Client: What surface of the target, profilin from Circinella minor, does this minibinder cover?

Consultant: A patch of strands and loops bearing acidic side chains, prolines and a serine-isoleucine-serine stretch. The structures here are predicted, and every verdict on binding is computed from them, not measured.

Client: The target sequence is MKTKQDTNGETVIDWQSYVDDDLMGSSRVNEAAIYDFNGSKLASTPDFTISDSEFKEIANGFNGTAPFTEKKDVTIVETPYSTVSSDDKELFSGESISGGVLIYKTGAVYLIVTYDDSIEPEACKSAVESLTEYFKDEGW

The starting binder is SEEELRKKIREFKRAMRQFRRIKKIMQERGLMDHPEVLRLFLKLQGILRKFEAAIVKGEAVEAVKKAFKETKAELEALIAQQ

The two are predicted to dock like this:
């Protein structure tokens, strides 16, 4: 478990170290972010920020209000992605001209990662799933 | 036209390859932590997002191509000074 001290001296999860070490350190991910279910960014690579409308689309896609399969595309950080597959409740996979996006829902967070056309989609998926399984085992 | 769309996509893919080549150079030379180099790199990345968006929307790409070329030249010049 990776932790740090916040400004009040409280021990909290170091979400940024999971992005930096586990995702970016794999060399299988182009950009990444971790968001809580309220739309607050917990960590990300530089300038990878989900807008409020983009976040709402993600949340509604996973909660069934507006399923991903009913959309032409899903926009993440201004890039539209065409749906490749959706596991309804836990995974959205999309493709674009520049590459692809994977969005995983765990017990506590959304994990959002991209890959470009130099990264095999399954390599990115494998790296991200290792981390999502760890989060789920921790209760996150 | 279809030919114009294919040309825009080819130009975008070339820009993507140039961007990846610069990223590799920055990684090899330890420049990912250099604030001004990183700032220009992120600006160039943002321009690529706009380039892709223009293609998807069927918009003209001349302005975004110019911005990419200019920002790339500025970034390359800064890298060369390091």
């Amino acid at each position: 478990m990776k932790t740090k001290q916040d400004t009040n001296g409280e021990t909290v999860i170091d979400w940024q170290s999971y992005v930096d070490d586990d995702l970016m350190g794999s060399s299988r991910v182009n950009e990444a972010a971790i968001y809580d279910f309220n739309g607050s960014k917990l960590a990300s690579t530089p300038d990878f920020t989900i807008s409020d409308s983009e976040f709402k689309e993600i949340a509604n896609g996973f909660n069934g209000t507006a399923p991903f399969t009913e959309k032409k595309d899903v926009t993440i950080v201004e890039t539209p992605y065409s749906t490749v597959s959706s596991d309804d409740k836990e995974l959205f996979s999309g493709e674009s001209i520049s590459g692809g996006v994977l969005i995983y829902k765990t017990g506590a967070v959304y994990l959002i990662v991209t890959y470009d056309d130099s990264i095999e989609p399954e390599a990115c998926k494998s790296a991200v799933e290792s981390l999502t399984e760890y989060f789920k085992d921790e209760g996150w | 036209s279809e030919e114009e769309l294919r040309k825009k996509i080819r130009e975008f893919k070339r820009a993507m390859r140039q961007f990846r080549r610069i990223k590799k150079i920055m990684q090899e030379r330890g420049l990912m932590d250099h604030p001004e180099v990183l700032r220009l790199f992120l600006k160039l990345q943002g321009i690529l997002r706009k380039f892709e968006a223009a293609i998807v929307k069927g918009e003209a790409v001349e302005a975004v191509k110019k911005a990419f070329k200019e920002t790339k030249a500025e970034l390359e010049a800064l890298i060369a000074q390091q």

In the first trial, does changing the binder's glycine 46 to arginine sacrifice binding strength?

Consultant: No, predicted strength improves. Gly46, in the second helix, has no stable contact, whereas arginine forms a salt bridge with the target's Asp47, which probably explains the gain. This becomes the parent sequence, the best so far and the basis for further changes.

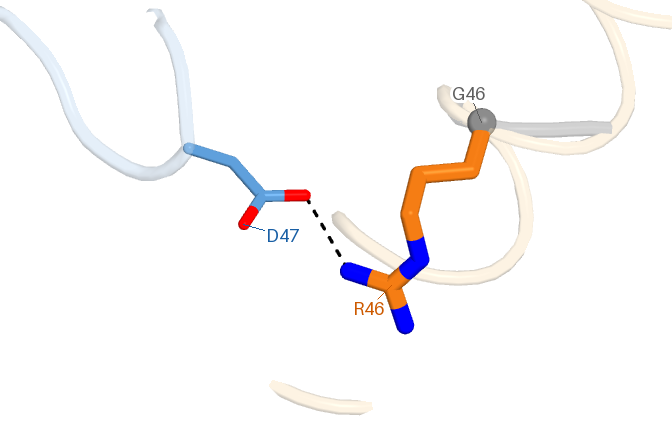
Glycine 46 to arginine beside target Asp47, with the old side chain gray, the new one orange and target residues blue. Here and below, any dashes link polar atoms that lie close in one sampled model; some don't hold up in repeat predictions, and the text doesn't count them.

Client: If we change glutamate 52 to aspartate, does the binder hold on any differently?

Consultant: Yes, its predicted hold is far weaker. Glu52, in the second helix, hydrogen-bonds to the target's Ser96 and Ser98 and the backbone of Ile97 and Ser98. Aspartate keeps most of this but loses the Ile97 backbone bond and packing against Ser98. Binder Arg49 gains a bond to target Thr79, but binder Lys13 and Arg20 each lose a contact. The shorter side chain may shift the whole fit.

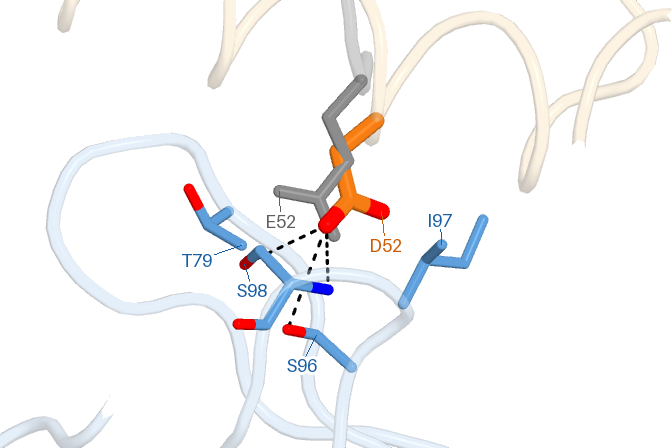
Glutamate 52 to aspartate with target Thr79, Ser96, Ile97 and Ser98.

Client: Is the binder worse than the parent sequence after changing arginine 6 to glutamine?

Consultant: No, it is predicted to bind about the same. Neither side chain at this first-helix position keeps in touch with the target. Arg6 stays.

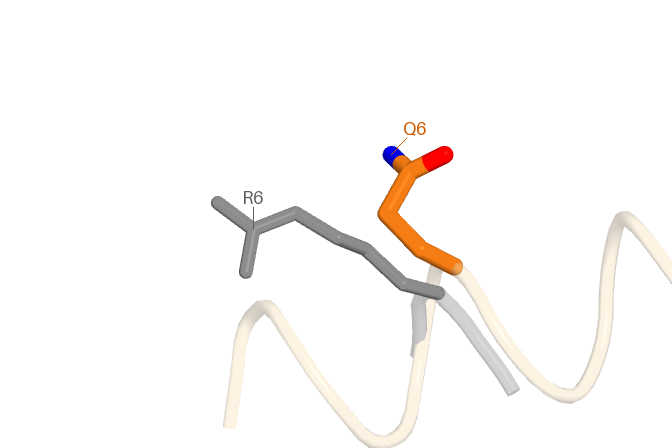
Arginine 6 to glutamine, with no target residue close enough to draw.

Client: Do leucine 42 to valine, arginine 49 to alanine and valine 56 to alanine together sacrifice strength?

Consultant: Yes, a great deal is predicted to go, and no reliable complex emerges. These second-helix side chains all shrink. In the parent sequence, Leu42 rests against the target's Pro46 and Asp47, Arg49 pairs with Glu31 and lies against Val77, and Val56 meets Pro80. Lost packing and charge could both matter, but no single change can be blamed.

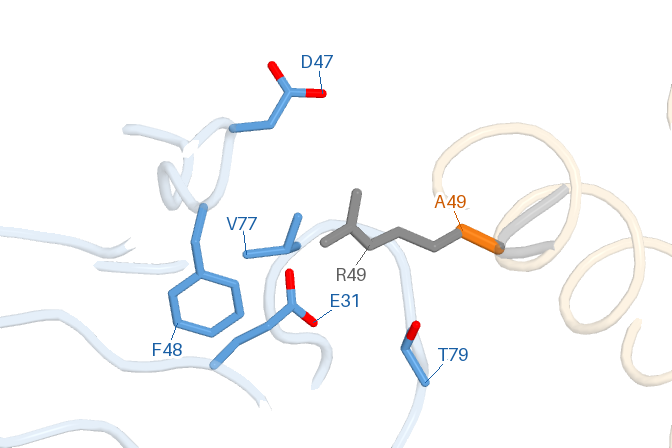
Arginine 49 to alanine, overlaid on the parent pose, with target Glu31, Asp47, Phe48, Val77 and Thr79.

Client: With glutamate 52 to arginine, does the hold differ?

Consultant: Yes, the modelled binder loses much of its hold and has no dependable placement. Glutamate accepts hydrogen bonds from the target's Ser96 to Ser98 loop. Arginine is a bulkier, positive donor, and presumably cannot take over.

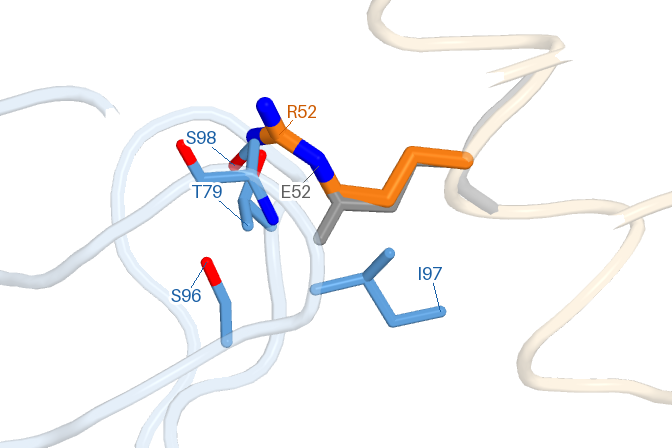
Glutamate 52 to arginine, overlaid on the parent pose, near target Ser96, Ile97 and Ser98.

Client: Is it a worse binder after glutamate 52 to leucine?

Consultant: Yes, it is expected to bind far worse, again with an uncertain position on the target. Leucine's side chain cannot hydrogen-bond. With the aspartate and arginine results, this suggests the loop needs both glutamate's carboxylate and its reach.

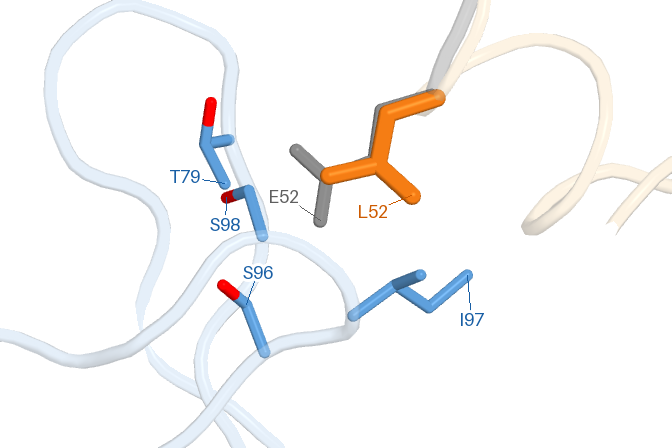
Leucine replacing glutamate 52, overlaid on the parent pose, near target Ser96, Ile97 and Ser98.

Client: Does lysine 23 to methionine cost binding strength?

Consultant: Yes, the predicted cost is large, and the docking becomes unreliable. Lys23, in the first helix, only grazes the target's Asn30, so its contacts do not explain this. Losing a positive charge near an acidic surface is one possibility.

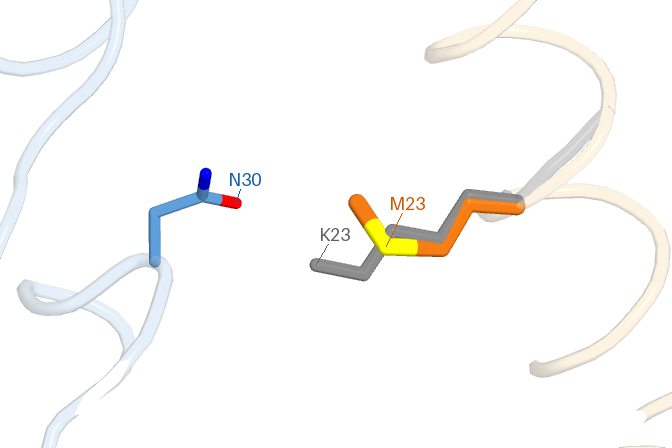
Lysine 23 to methionine, overlaid on the parent pose, beside target Asn30.

Client: If we swap in arginine 20 to tyrosine, is the grip any different?

Consultant: Yes, the computed grip is much weaker. From the first helix, Arg20 forms salt bridges with the target's Asp116 and Asp117 and leans on Ser118. Tyrosine hydrogen-bonds to Asn30 and lies against it and Asp116, but that apparently cannot replace the charge pairing.

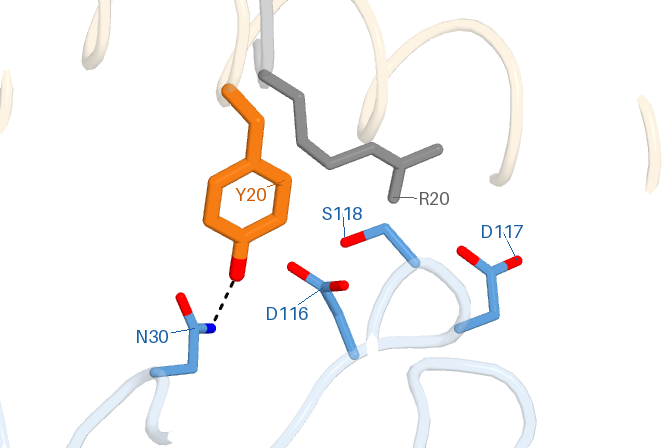
Arginine 20 to tyrosine with target Asn30, Asp116, Asp117 and Ser118.

Client: Is the binder worse than the parent sequence after arginine 20 to lysine?

Consultant: Yes, it is predicted to bind worse, though the drop is smaller than with tyrosine. Lysine keeps the bridge to target Asp117 but loses Asp116 and Ser118, and binder Lys13 loses its bonds to target Ile97 and Asp117. Charge seems to help, with arginine's longer, broader tip serving better.

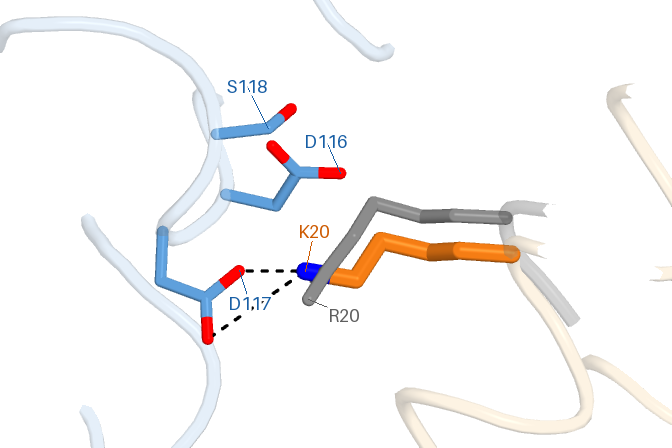
Arginine 20 to lysine with target Asp116, Asp117 and Ser118.

Client: Do leucine 42 to glutamate, arginine 46 to glutamine and valine 56 to isoleucine together sacrifice strength?

Consultant: Yes, predicted strength falls sharply, leaving no trustworthy binding arrangement. Glutamate puts a negative charge near the target's Asp47, glutamine removes the salt bridge to it, and isoleucine adds bulk beside the target's Pro80. Any of these could contribute.

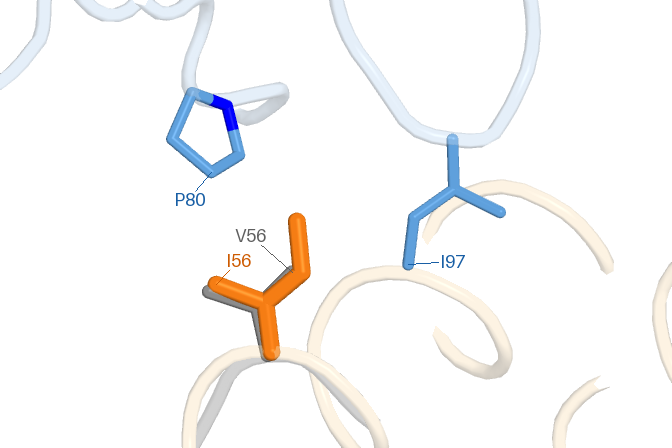
Valine 56 to isoleucine, overlaid on the parent pose, with target Pro80 and Ile97.

Client: With lysine 13 to arginine, does the binder hold on differently?

Consultant: Yes, it holds far less well in the prediction. Lys13, in the first helix, bonds to the backbone of target Ile97 and pairs with Asp117, while arginine merely brushes Ile97. Binder Met16 and Glu52 also stop packing against target Ser98. The charge is unchanged, so the larger group may be unsettling its neighbors.

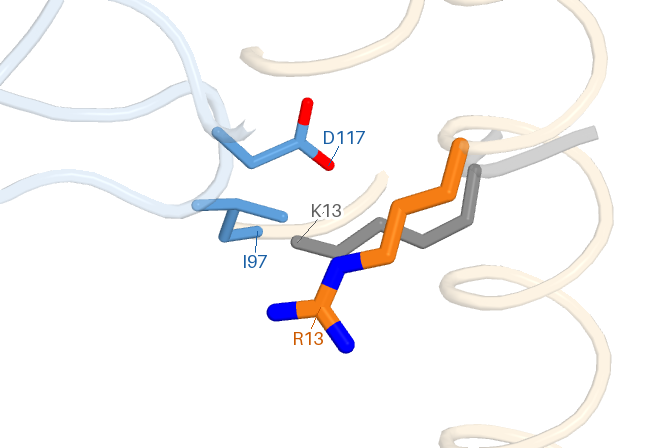
Lysine 13 to arginine with target Ile97 and Asp117.

Client: Is it a worse binder after leucine 42 to glycine?

Consultant: Yes, modelled binding is worse. Leucine covers the target's Pro46 and Asp47, which glycine hardly reaches, and glycine also tends to loosen helices. New hydrogen bonds from binder Arg49 to target Thr79 and the Val77 backbone apparently fail to compensate.

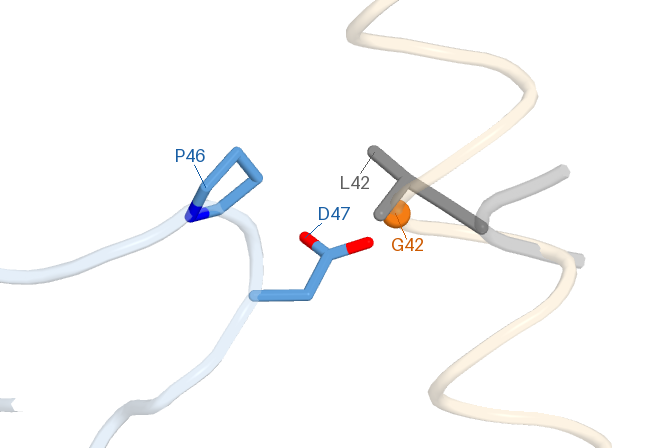
Leucine 42 to glycine with target Pro46 and Asp47.

Client: Does glutamine 45 to arginine sacrifice strength?

Consultant: No, computed strength improves. In the parent sequence, Gln45 on the second helix makes only glancing contact with the target's Glu31. Arginine lies against it and forms a salt bridge, while binder Arg46 gains packing against target Asp47. Pairing with another acid is the likely benefit, and the parent sequence now includes Arg45.

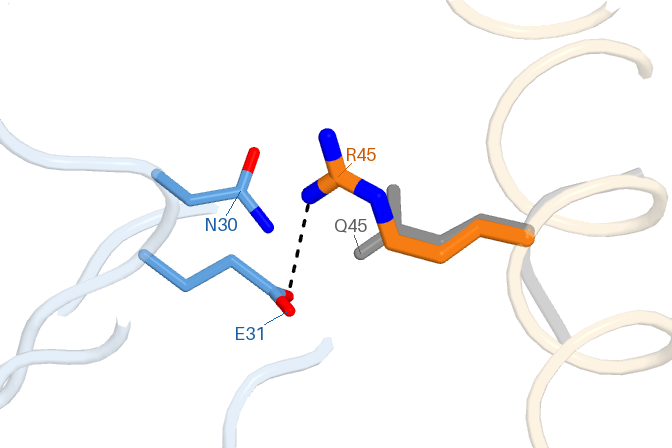
Glutamine 45 to arginine with target Asn30 and Glu31.

Client: If we change isoleucine 25 to threonine, is the hold any different?

Consultant: Not really; the prediction is much as before. Neither residue at this first-helix position has a lasting contact with the target. Ile25 stays.

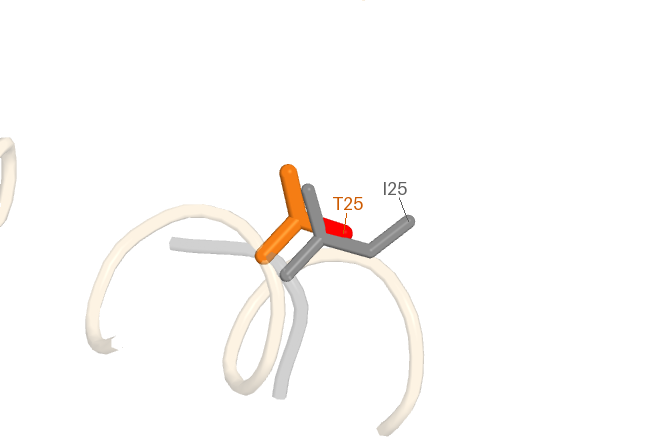
Isoleucine 25 to threonine, with no target residue near enough to show.

Client: With Arg45 in place, is the binder worse after glutamate 52 to aspartate?

Consultant: Yes, it is predicted to bind far worse. Aspartate retains only packing against target Ile97 and a hydrogen bond to Ser98, losing the Ser96 and backbone bonds. Binder Met16 also comes away from Ser98. Reach again appears to matter, even with the added salt bridge.

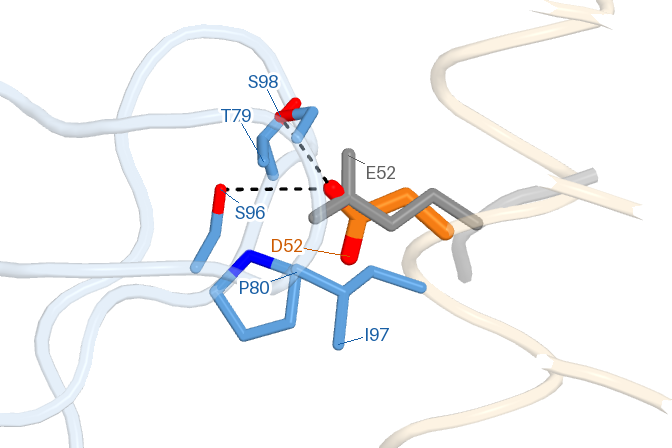
Glutamate 52 to aspartate with target Thr79, Pro80, Ser96, Ile97 and Ser98.

Client: Do phenylalanine 12 to leucine, methionine 16 to histidine and lysine 57 to histidine together sacrifice strength?

Consultant: No, predicted strength improves, and all three join the parent sequence. In the first helix, Leu12 keeps phenylalanine's contact with target Ile97 but not Ser98, while His16 keeps methionine's packing against Ser98 and adds a hydrogen bond. Position 57, in the second helix, has no persistent contact either way. Binder Lys13 loses its bonds to target Ile97 and Asp117, and binder Arg20 its bridge to Asp117, so those seem dispensable here. The new hydrogen bond may help, but the credit cannot be divided among the changes.

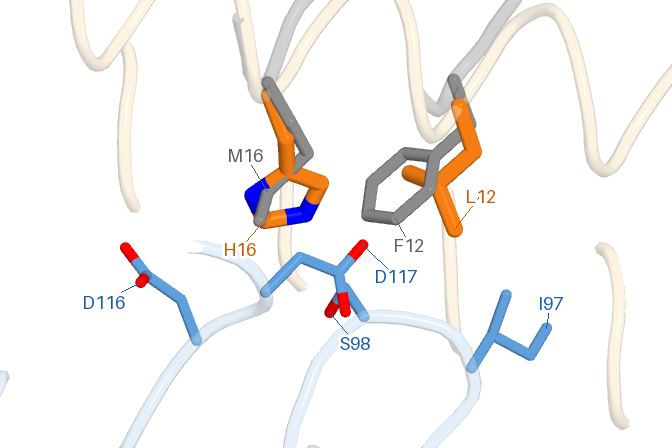
Methionine 16 to histidine and phenylalanine 12 to leucine with target Ile97, Ser98, Asp116 and Asp117.

Client: Which design is best overall?

Consultant: That last one, carrying Leu12, His16, Arg45, Arg46 and His57. It is predicted to bind far better than the start, with a confidently modelled interface.

Its sequence is SEEELRKKIRELKRAHRQFRRIKKIMQERGLMDHPEVLRLFLKLRRILRKFEAAIVHGEAVEAVKKAFKETKAELEALIAQQ

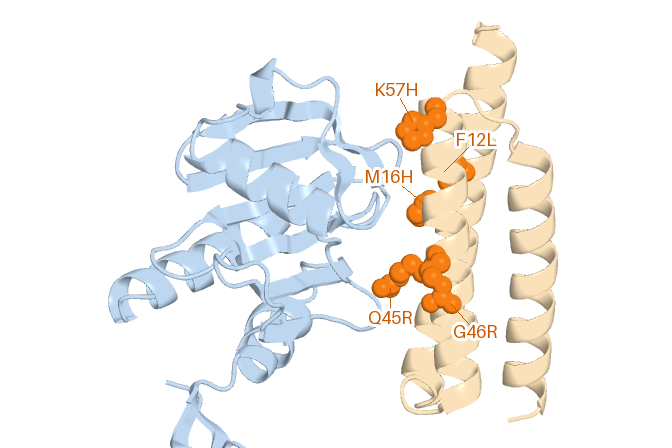
The final complex, with the target pale blue, the binder pale orange and side chains that differ from the start as orange spheres.

Client: What does this target want from a binder?

Consultant: The predictions favor arginines facing its acids: binder Arg45 and Arg49 at target Glu31, Arg46 and Arg49 at Asp47, and Arg20 at Asp116. They favor glutamate at binder position 52, hydrogen-bonding to the target's Ser96 to Ser98 loop. Nonpolar packing surrounds these bonds, with binder Ile9, Leu12 and Ile55 on target Ile97, Leu42 on Pro46 and Val56 on Pro80. Binder His16 adds a bond to target Ser98, though its benefit appears only in combination.

The predictions argue against shortening Glu52 or removing its carboxylate, replacing Arg20 with lysine or tyrosine, stripping Leu42 to glycine, and putting arginine at 13 or methionine at 23. Even substitutions that preserve charge can be costly, so this surface appears to want the right length and shape as well.